How does a small helical protein grip a surface that is greasy in the middle and polar at the rim? This site on dUTP diphosphatase offers hydrophobic side chains, mostly on strands, beside loops bearing lysine, asparagine and serine. A partner must cover the former without stranding the latter. All structures and changes in binding here come from computation, not measurement.

Target: MINIKVKEIRPGSLPERHGDWIDLKAGMTVKYNKGDFLMIPLGVAMKLPQEYEGHLLPRSSTFKKYKILLVNSTGIIDNAYCGNGDEWQFPALAMEDGVIKKGDRIAQFRVVPVMKSVKFSIREDLGSKDRGGFGSTGV

Starting binder: RRELFEEVLRELGLEPTEEAVDFLERFMEFMEATGQFSGSMAEESFRSFFRRNAEAFRDFFRR

Structure prediction before any mutation:
């Protein structure tokens, strides 16, 4: 079981698990016009376990309902982003006029194991025969 | 960097008006200020974002 410490920075913003992903809510009501750049607070700070990082995405309905795009496509939240003031954010571009109400579930995340340390051992010969099947033997 | 913005607009089938170029400059400034772009990959990330959302941006610029 993965234990995530959560600070509720804004009332009513605790995450909700729905299946394999965890929903995050807009921490405040935001009214916007087409072309606005937004940093929508998600109302929580979280301390992820040391071996994990967070992957933040819009929900499948977010663009249809609110016409906002997540401008970094996928938010990678490093486990070092874990202070009481390190509120999770949704950086967005408004494609149309609209409103997001406090508590609206606009984002989702999961935690993913961080990559283990990587070492490259340079070799002229890998010691194996080619597998083939790529259409070529080169890169 | 103005040339990058003009190329992106042409790929979308749009004229590079001053309004559209100004918008792309504000977008880039937002991404830089919020730490969303870094290093030499920023230009390619920018192009990729607009390609992935091309239909939405054609509608966006045409109102």

The 63-residue binder meets the target mainly through its second and third helices. Each variant mutates the running best, initially this starting design.

## Variant 1

Q: Do Phe27 to Thr, Phe30 to Tyr and Ala56 to Met together weaken or strengthen predicted binding?

A: They weaken it greatly, and no reliable complex emerges. The two original rings both cover the target's Phe37 and Val71, so adding hydroxyls there may be costly, though no single mutation can be blamed.

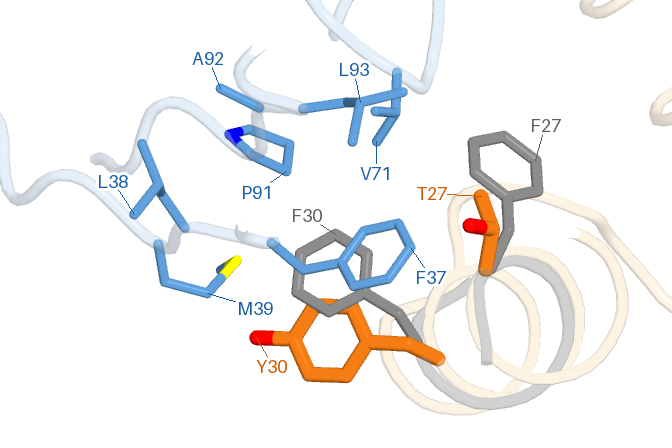
Phe30 to Tyr and Phe27 to Thr, overlaid on the earlier pose near target Phe37 and Val71, with old side chains gray, new ones orange and target residues blue. Throughout, dashed lines are the polar contacts of just the one model drawn; the text goes by what most predictions agree on, which may be fewer bonds.

## Variant 2

Q: Is Asn53 to His expected to increase affinity?

A: No; little change is expected. Histidine rests against the target's Leu69 just as asparagine does. The starting design stays.

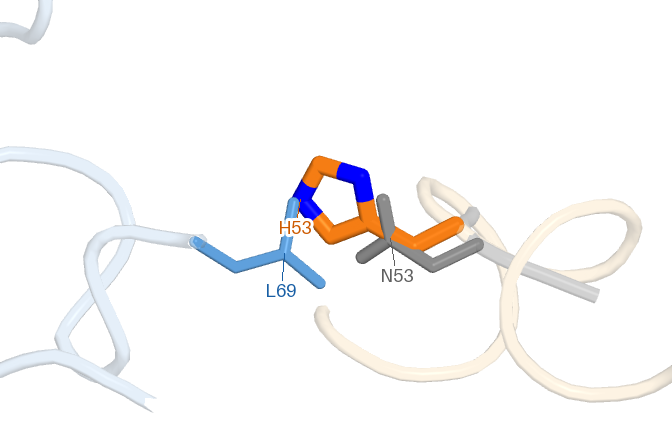
Asn53 to His beside target Leu69.

## Variant 3

Q: Is the combination of Phe23 to Val, Phe30 to Tyr and Arg63 to Gln predicted to be affinity-enhancing, affinity-reducing or neutral?

A: Strongly affinity-reducing, by prediction, with no dependable pose. Removing Arg63's charge near the target's Lys34 should ease repulsion, but disturbing two rings on the target's Phe37 plausibly outweighs that.

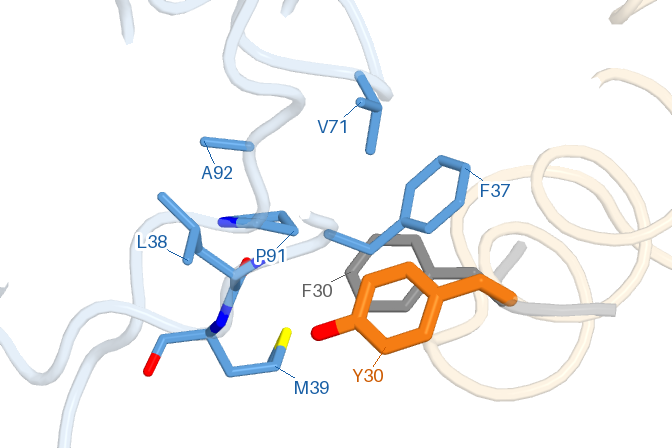
Phe30 to Tyr, overlaid on the earlier pose near target Phe37, Met39 and Val71.

## Variant 4

Q: Would one anticipate a drop in predicted binding with Phe30 to Leu and Arg52 to Glu?

A: Yes, much weaker binding is predicted, and placement becomes uncertain. Leucine may underfill Phe30's broad hydrophobic patch, while glutamate cannot donate Arg52's hydrogen bond to the target's Ser73. Either could matter.

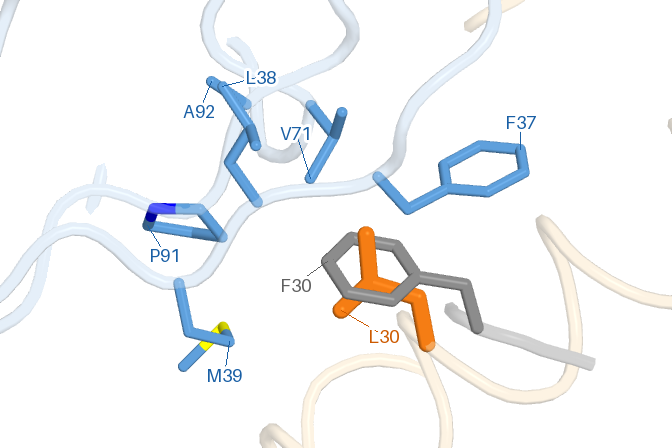
Phe30 to Leu near target Phe37, Met39, Val71 and Pro91.

## Variant 5

Q: Does Asn53 to Val weaken or strengthen predicted binding?

A: It weakens it sharply, leaving no convincing pose. Asparagine and histidine both fit against the target's Leu69, so valine's branching near the backbone may suit this helical position poorly.

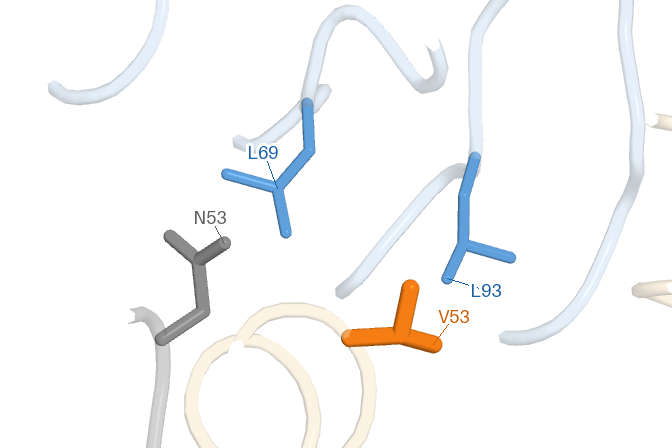
Asn53 to Val, overlaid on the earlier pose near target Leu69 and Leu93.

## Variant 6

Q: Are Phe23 to Met, Phe49 to Tyr and Asp59 to Gln expected to increase affinity?

A: No; a large decrease is expected, without a settled complex. Asp59 has no lasting target contact, so suspicion falls on replacing the rings, which cover the target's Phe37, Leu93, Leu69 and Val71.

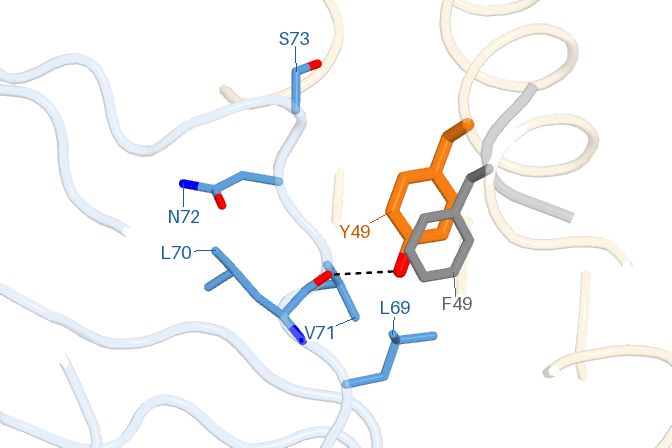
Phe49 to Tyr near target Leu69 through Ser73.

## Variant 7

Q: Is Phe50 to Ile predicted to be affinity-enhancing, affinity-reducing or neutral?

A: Affinity-enhancing, as modelled. Neither side chain steadily touches the target, so the effect is probably indirect, perhaps through helix packing. The binder's Phe23 gains target Gly35 and its Phe49 gains target Leu70, while its Thr34 loses target Met39. This becomes the running best.

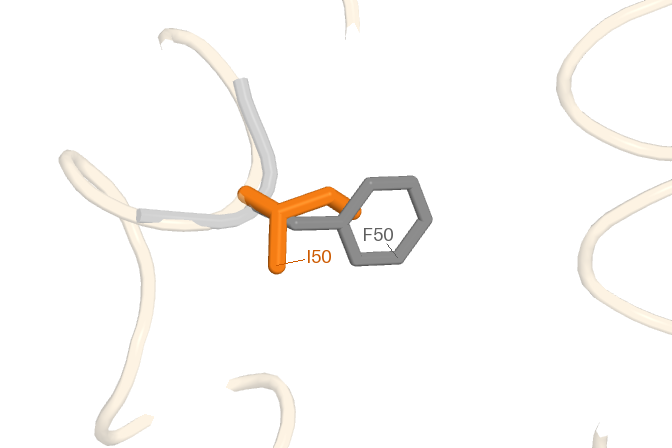
Phe50 to Ile, with no target residue close enough to draw.

## Variant 8

Q: Would the Phe49 to Trp variant be expected to bind less well than the running best?

A: Yes, far weaker binding is predicted, with no trustworthy pose. Phe49 lies along the target's Leu69, Leu70 and Val71; those contacts do not explain why a larger ring fares badly in this design.

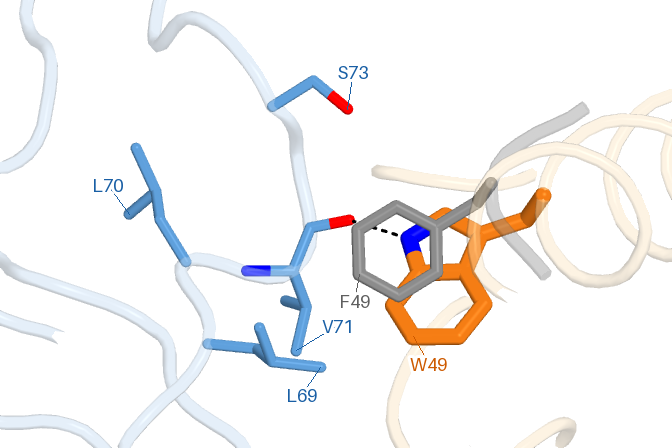
Phe49 to Trp near target Leu69, Leu70, Val71 and Ser73.

## Variant 9

Q: Do Phe27 to Leu and Arg63 to Asn weaken or strengthen predicted binding?

A: They strengthen it. Leu27 gives up the target's Val71 but keeps its Phe37 and Leu93, while Asn63 removes a positive charge that grazed the target's Lys34. Either may help, and both enter the running best.

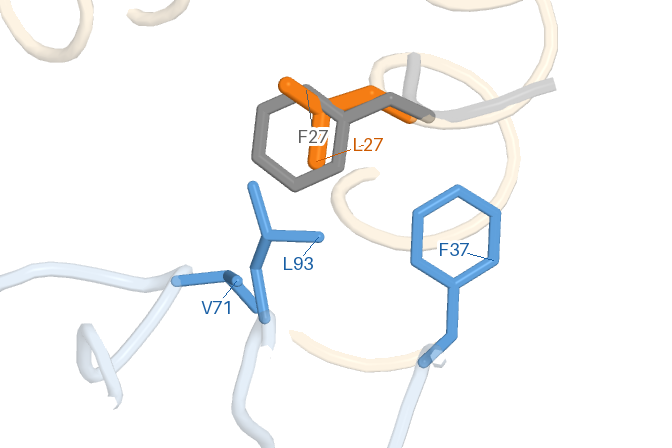
Phe27 to Leu near target Phe37, Val71 and Leu93.

## Variant 10

Q: Are Phe23 to Trp and Arg26 to Tyr expected to increase affinity?

A: No; a large decrease is expected. Both new rings still touch the target's Phe37, and Trp23 loses only target Gly35, so contacts explain little of the drop.

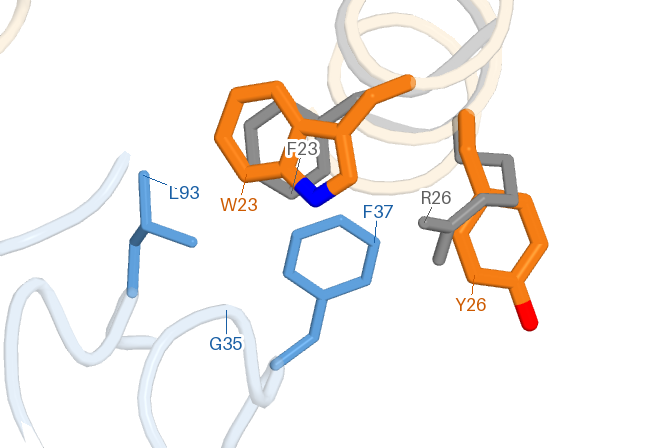
Phe23 to Trp and Arg26 to Tyr near target Gly35, Phe37 and Leu93.

## Variant 11

Q: Is Arg26 to Ile predicted to be affinity-enhancing, affinity-reducing or neutral?

A: Strongly affinity-reducing, by prediction. Contact with the target's Phe37 disappears and the binder shifts. Arginine's long, positively charged side chain may suit that aromatic ring especially well.

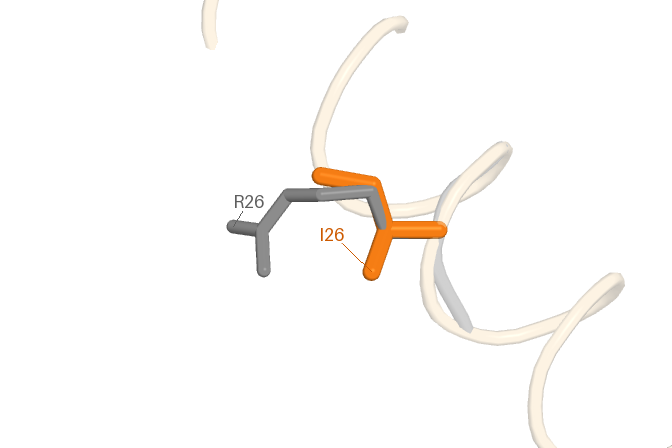
Arg26 to Ile, with the old binder overlaid on the new pose and no target residue close enough to draw.

## Variant 12

Q: Would one anticipate a drop in predicted binding with Phe49 to Trp and Arg52 to Lys?

A: No, comparable binding is predicted. Tryptophan now spreads from the target's Leu69 to Ser73 and hydrogen-bonds to its Leu70 backbone, but Lys52 loses arginine's bond to target Ser73. Gain and loss may cancel, and neither mutation is kept.

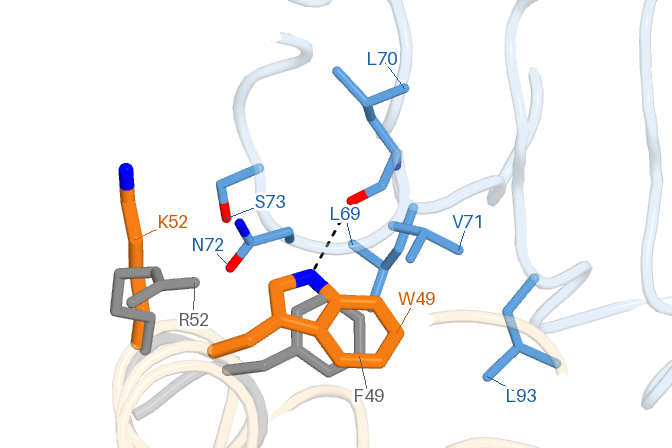
Phe49 to Trp and Arg52 to Lys near target Leu69 through Ser73.

## Variant 13

Q: Does Phe23 to Val weaken or strengthen predicted binding?

A: It weakens it. Phenylalanine spans the target's Gly35, Phe37 and Leu93, whereas valine only brushes Phe37, apparently too short to cover the patch.

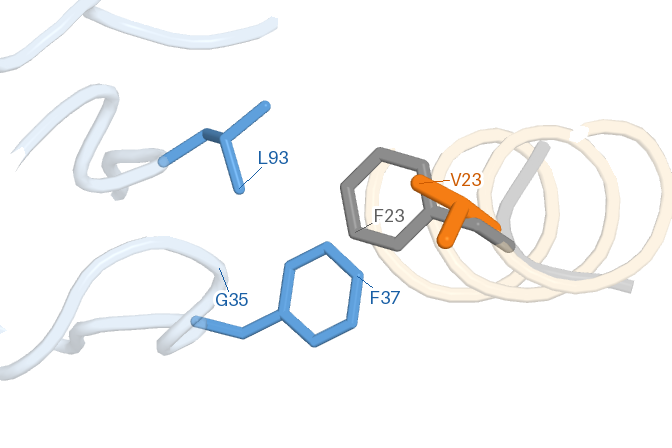
Phe23 to Val near target Gly35, Phe37 and Leu93.

## Variant 14

Q: Is Thr34 to Leu expected to increase affinity?

A: No; essentially no change is expected. In the running best, Thr34 touches the target's Met39 and Pro91 and makes a backbone hydrogen bond to its Asn72. Leucine keeps the packing but loses the bond, and is not adopted.

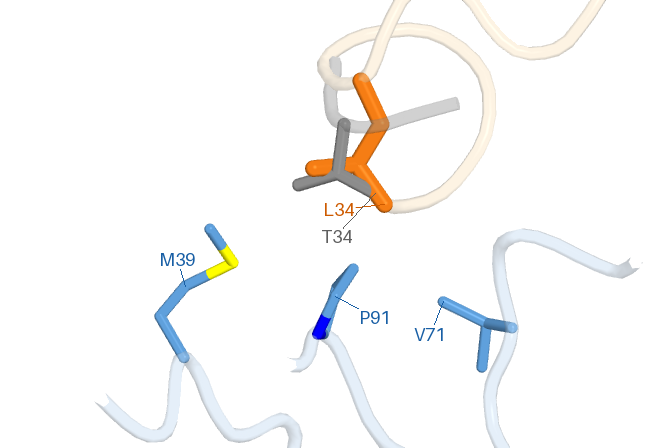
Thr34 to Leu near target Met39, Val71 and Pro91.

## Variant 15

Q: Is the pairing of Phe23 to Trp and Arg26 to Gln predicted to be affinity-enhancing, affinity-reducing or neutral?

A: Affinity-reducing, as modelled. Both positions keep their target partners, so contacts give no explanation. Losing arginine's charge beside the target's Phe37 is one possibility.

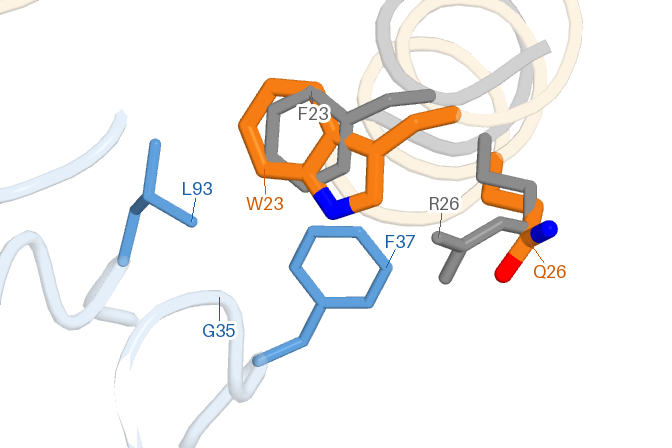
Phe23 to Trp and Arg26 to Gln near target Gly35, Phe37 and Leu93.

## Variant 16

Q: Would one anticipate a drop in predicted binding with Thr34 to Leu, Ala42 to Leu and Phe49 to Trp?

A: No; better binding is predicted. Leu34 loses the bond to target Asn72 but adds target Val71. Trp49 trades target Leu69 for Leu70, Asn72 and Ser73, hydrogen-bonding to the Leu70 backbone, and the binder's Arg52 bonds to the target's Asn72 backbone. Leu42 makes no steady target contact. The credit cannot be divided, and all three enter the running best.

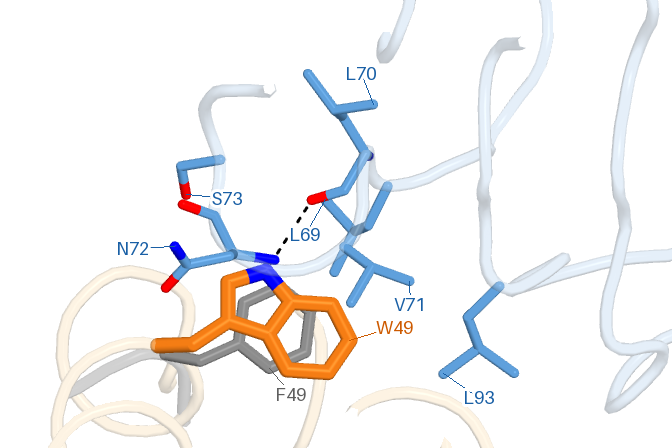
Phe49 to Trp near target Leu69 through Ser73 and Leu93.

## Variant 17

Q: Do Phe30 to Val, Trp49 to Gln and Phe60 to Asn weaken or strengthen predicted binding?

A: They weaken it severely, and no credible pose remains. Three rings vanish at once, probably uncovering too much surface around the target's Phe37, Val71 and Met95.

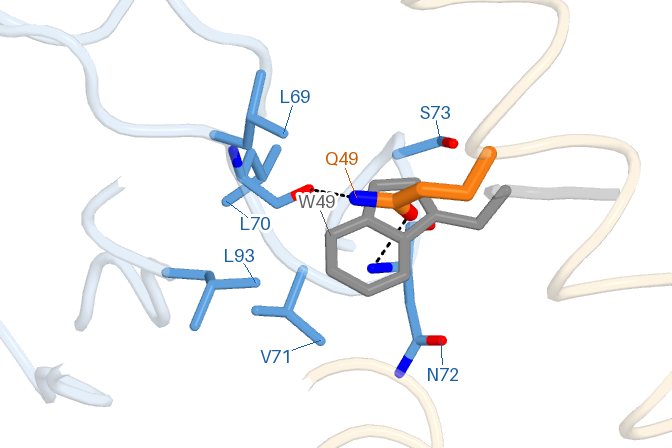
Trp49 to Gln near target Leu69 through Ser73.

## Variant 18

Q: Are Phe57 to Gln and Phe60 to Tyr expected to increase affinity?

A: No; a large decrease is expected, with placement unresolved. Glutamine seems a poor partner for the target's Leu69, Leu93 and Met95, although tyrosine's hydroxyl near target Lys34 and Gly35 could also contribute.

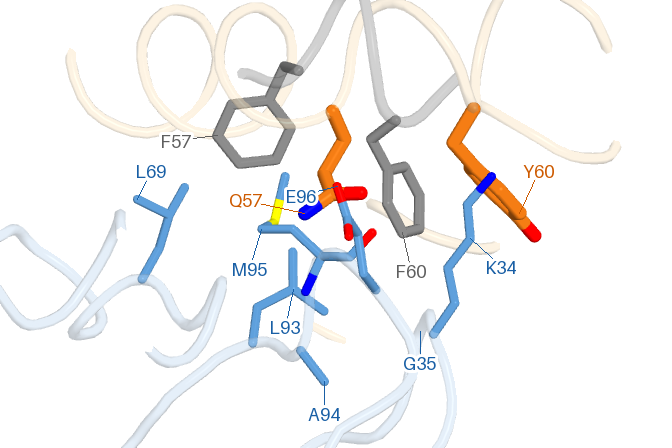
Phe57 to Gln and Phe60 to Tyr, overlaid on the earlier pose near target Lys34, Leu69, Leu93 and Met95.

## What the target wants

The best design is variant 16, predicted to bind far better than the start, with a confidently modelled interface. It carries Phe27 to Leu, Thr34 to Leu, Ala42 to Leu, Phe49 to Trp, Phe50 to Ile and Arg63 to Asn.

Final binder: RRELFEEVLRELGLEPTEEAVDFLERLMEFMEALGQFSGSMLEESFRSWIRRNAEAFRDFFRN

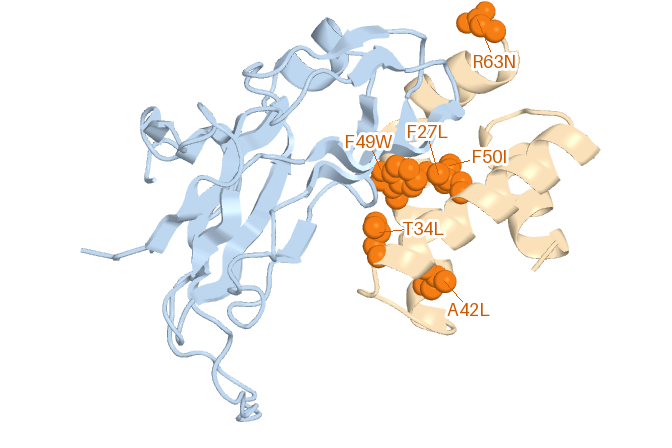
The final complex, with the target pale blue, the binder pale orange and side chains that differ from the start as orange spheres.

The predictions favor broad hydrophobic coverage. The binder's Phe23, Leu27, Phe30 and Leu34 cover the target's Phe37, Met39, Val71 and Leu93, while binder Phe57 and Phe60 enclose target Met95. Binder Trp49 adds a hydrogen bond to the target's Leu70 backbone, but its benefit depends on the surrounding sequence. Arginine is favored at binder position 26, against target Phe37, and is retained at 52 as a hydrogen-bond donor. Isoleucine at 50 helps from outside the interface, and a neutral residue at 63 may suit the target's Lys34.

The predictions argue against valine at binder positions 23 and 53 and isoleucine at 26. They also discourage replacing Phe30, Phe57 or Phe60, though those positions change only alongside others.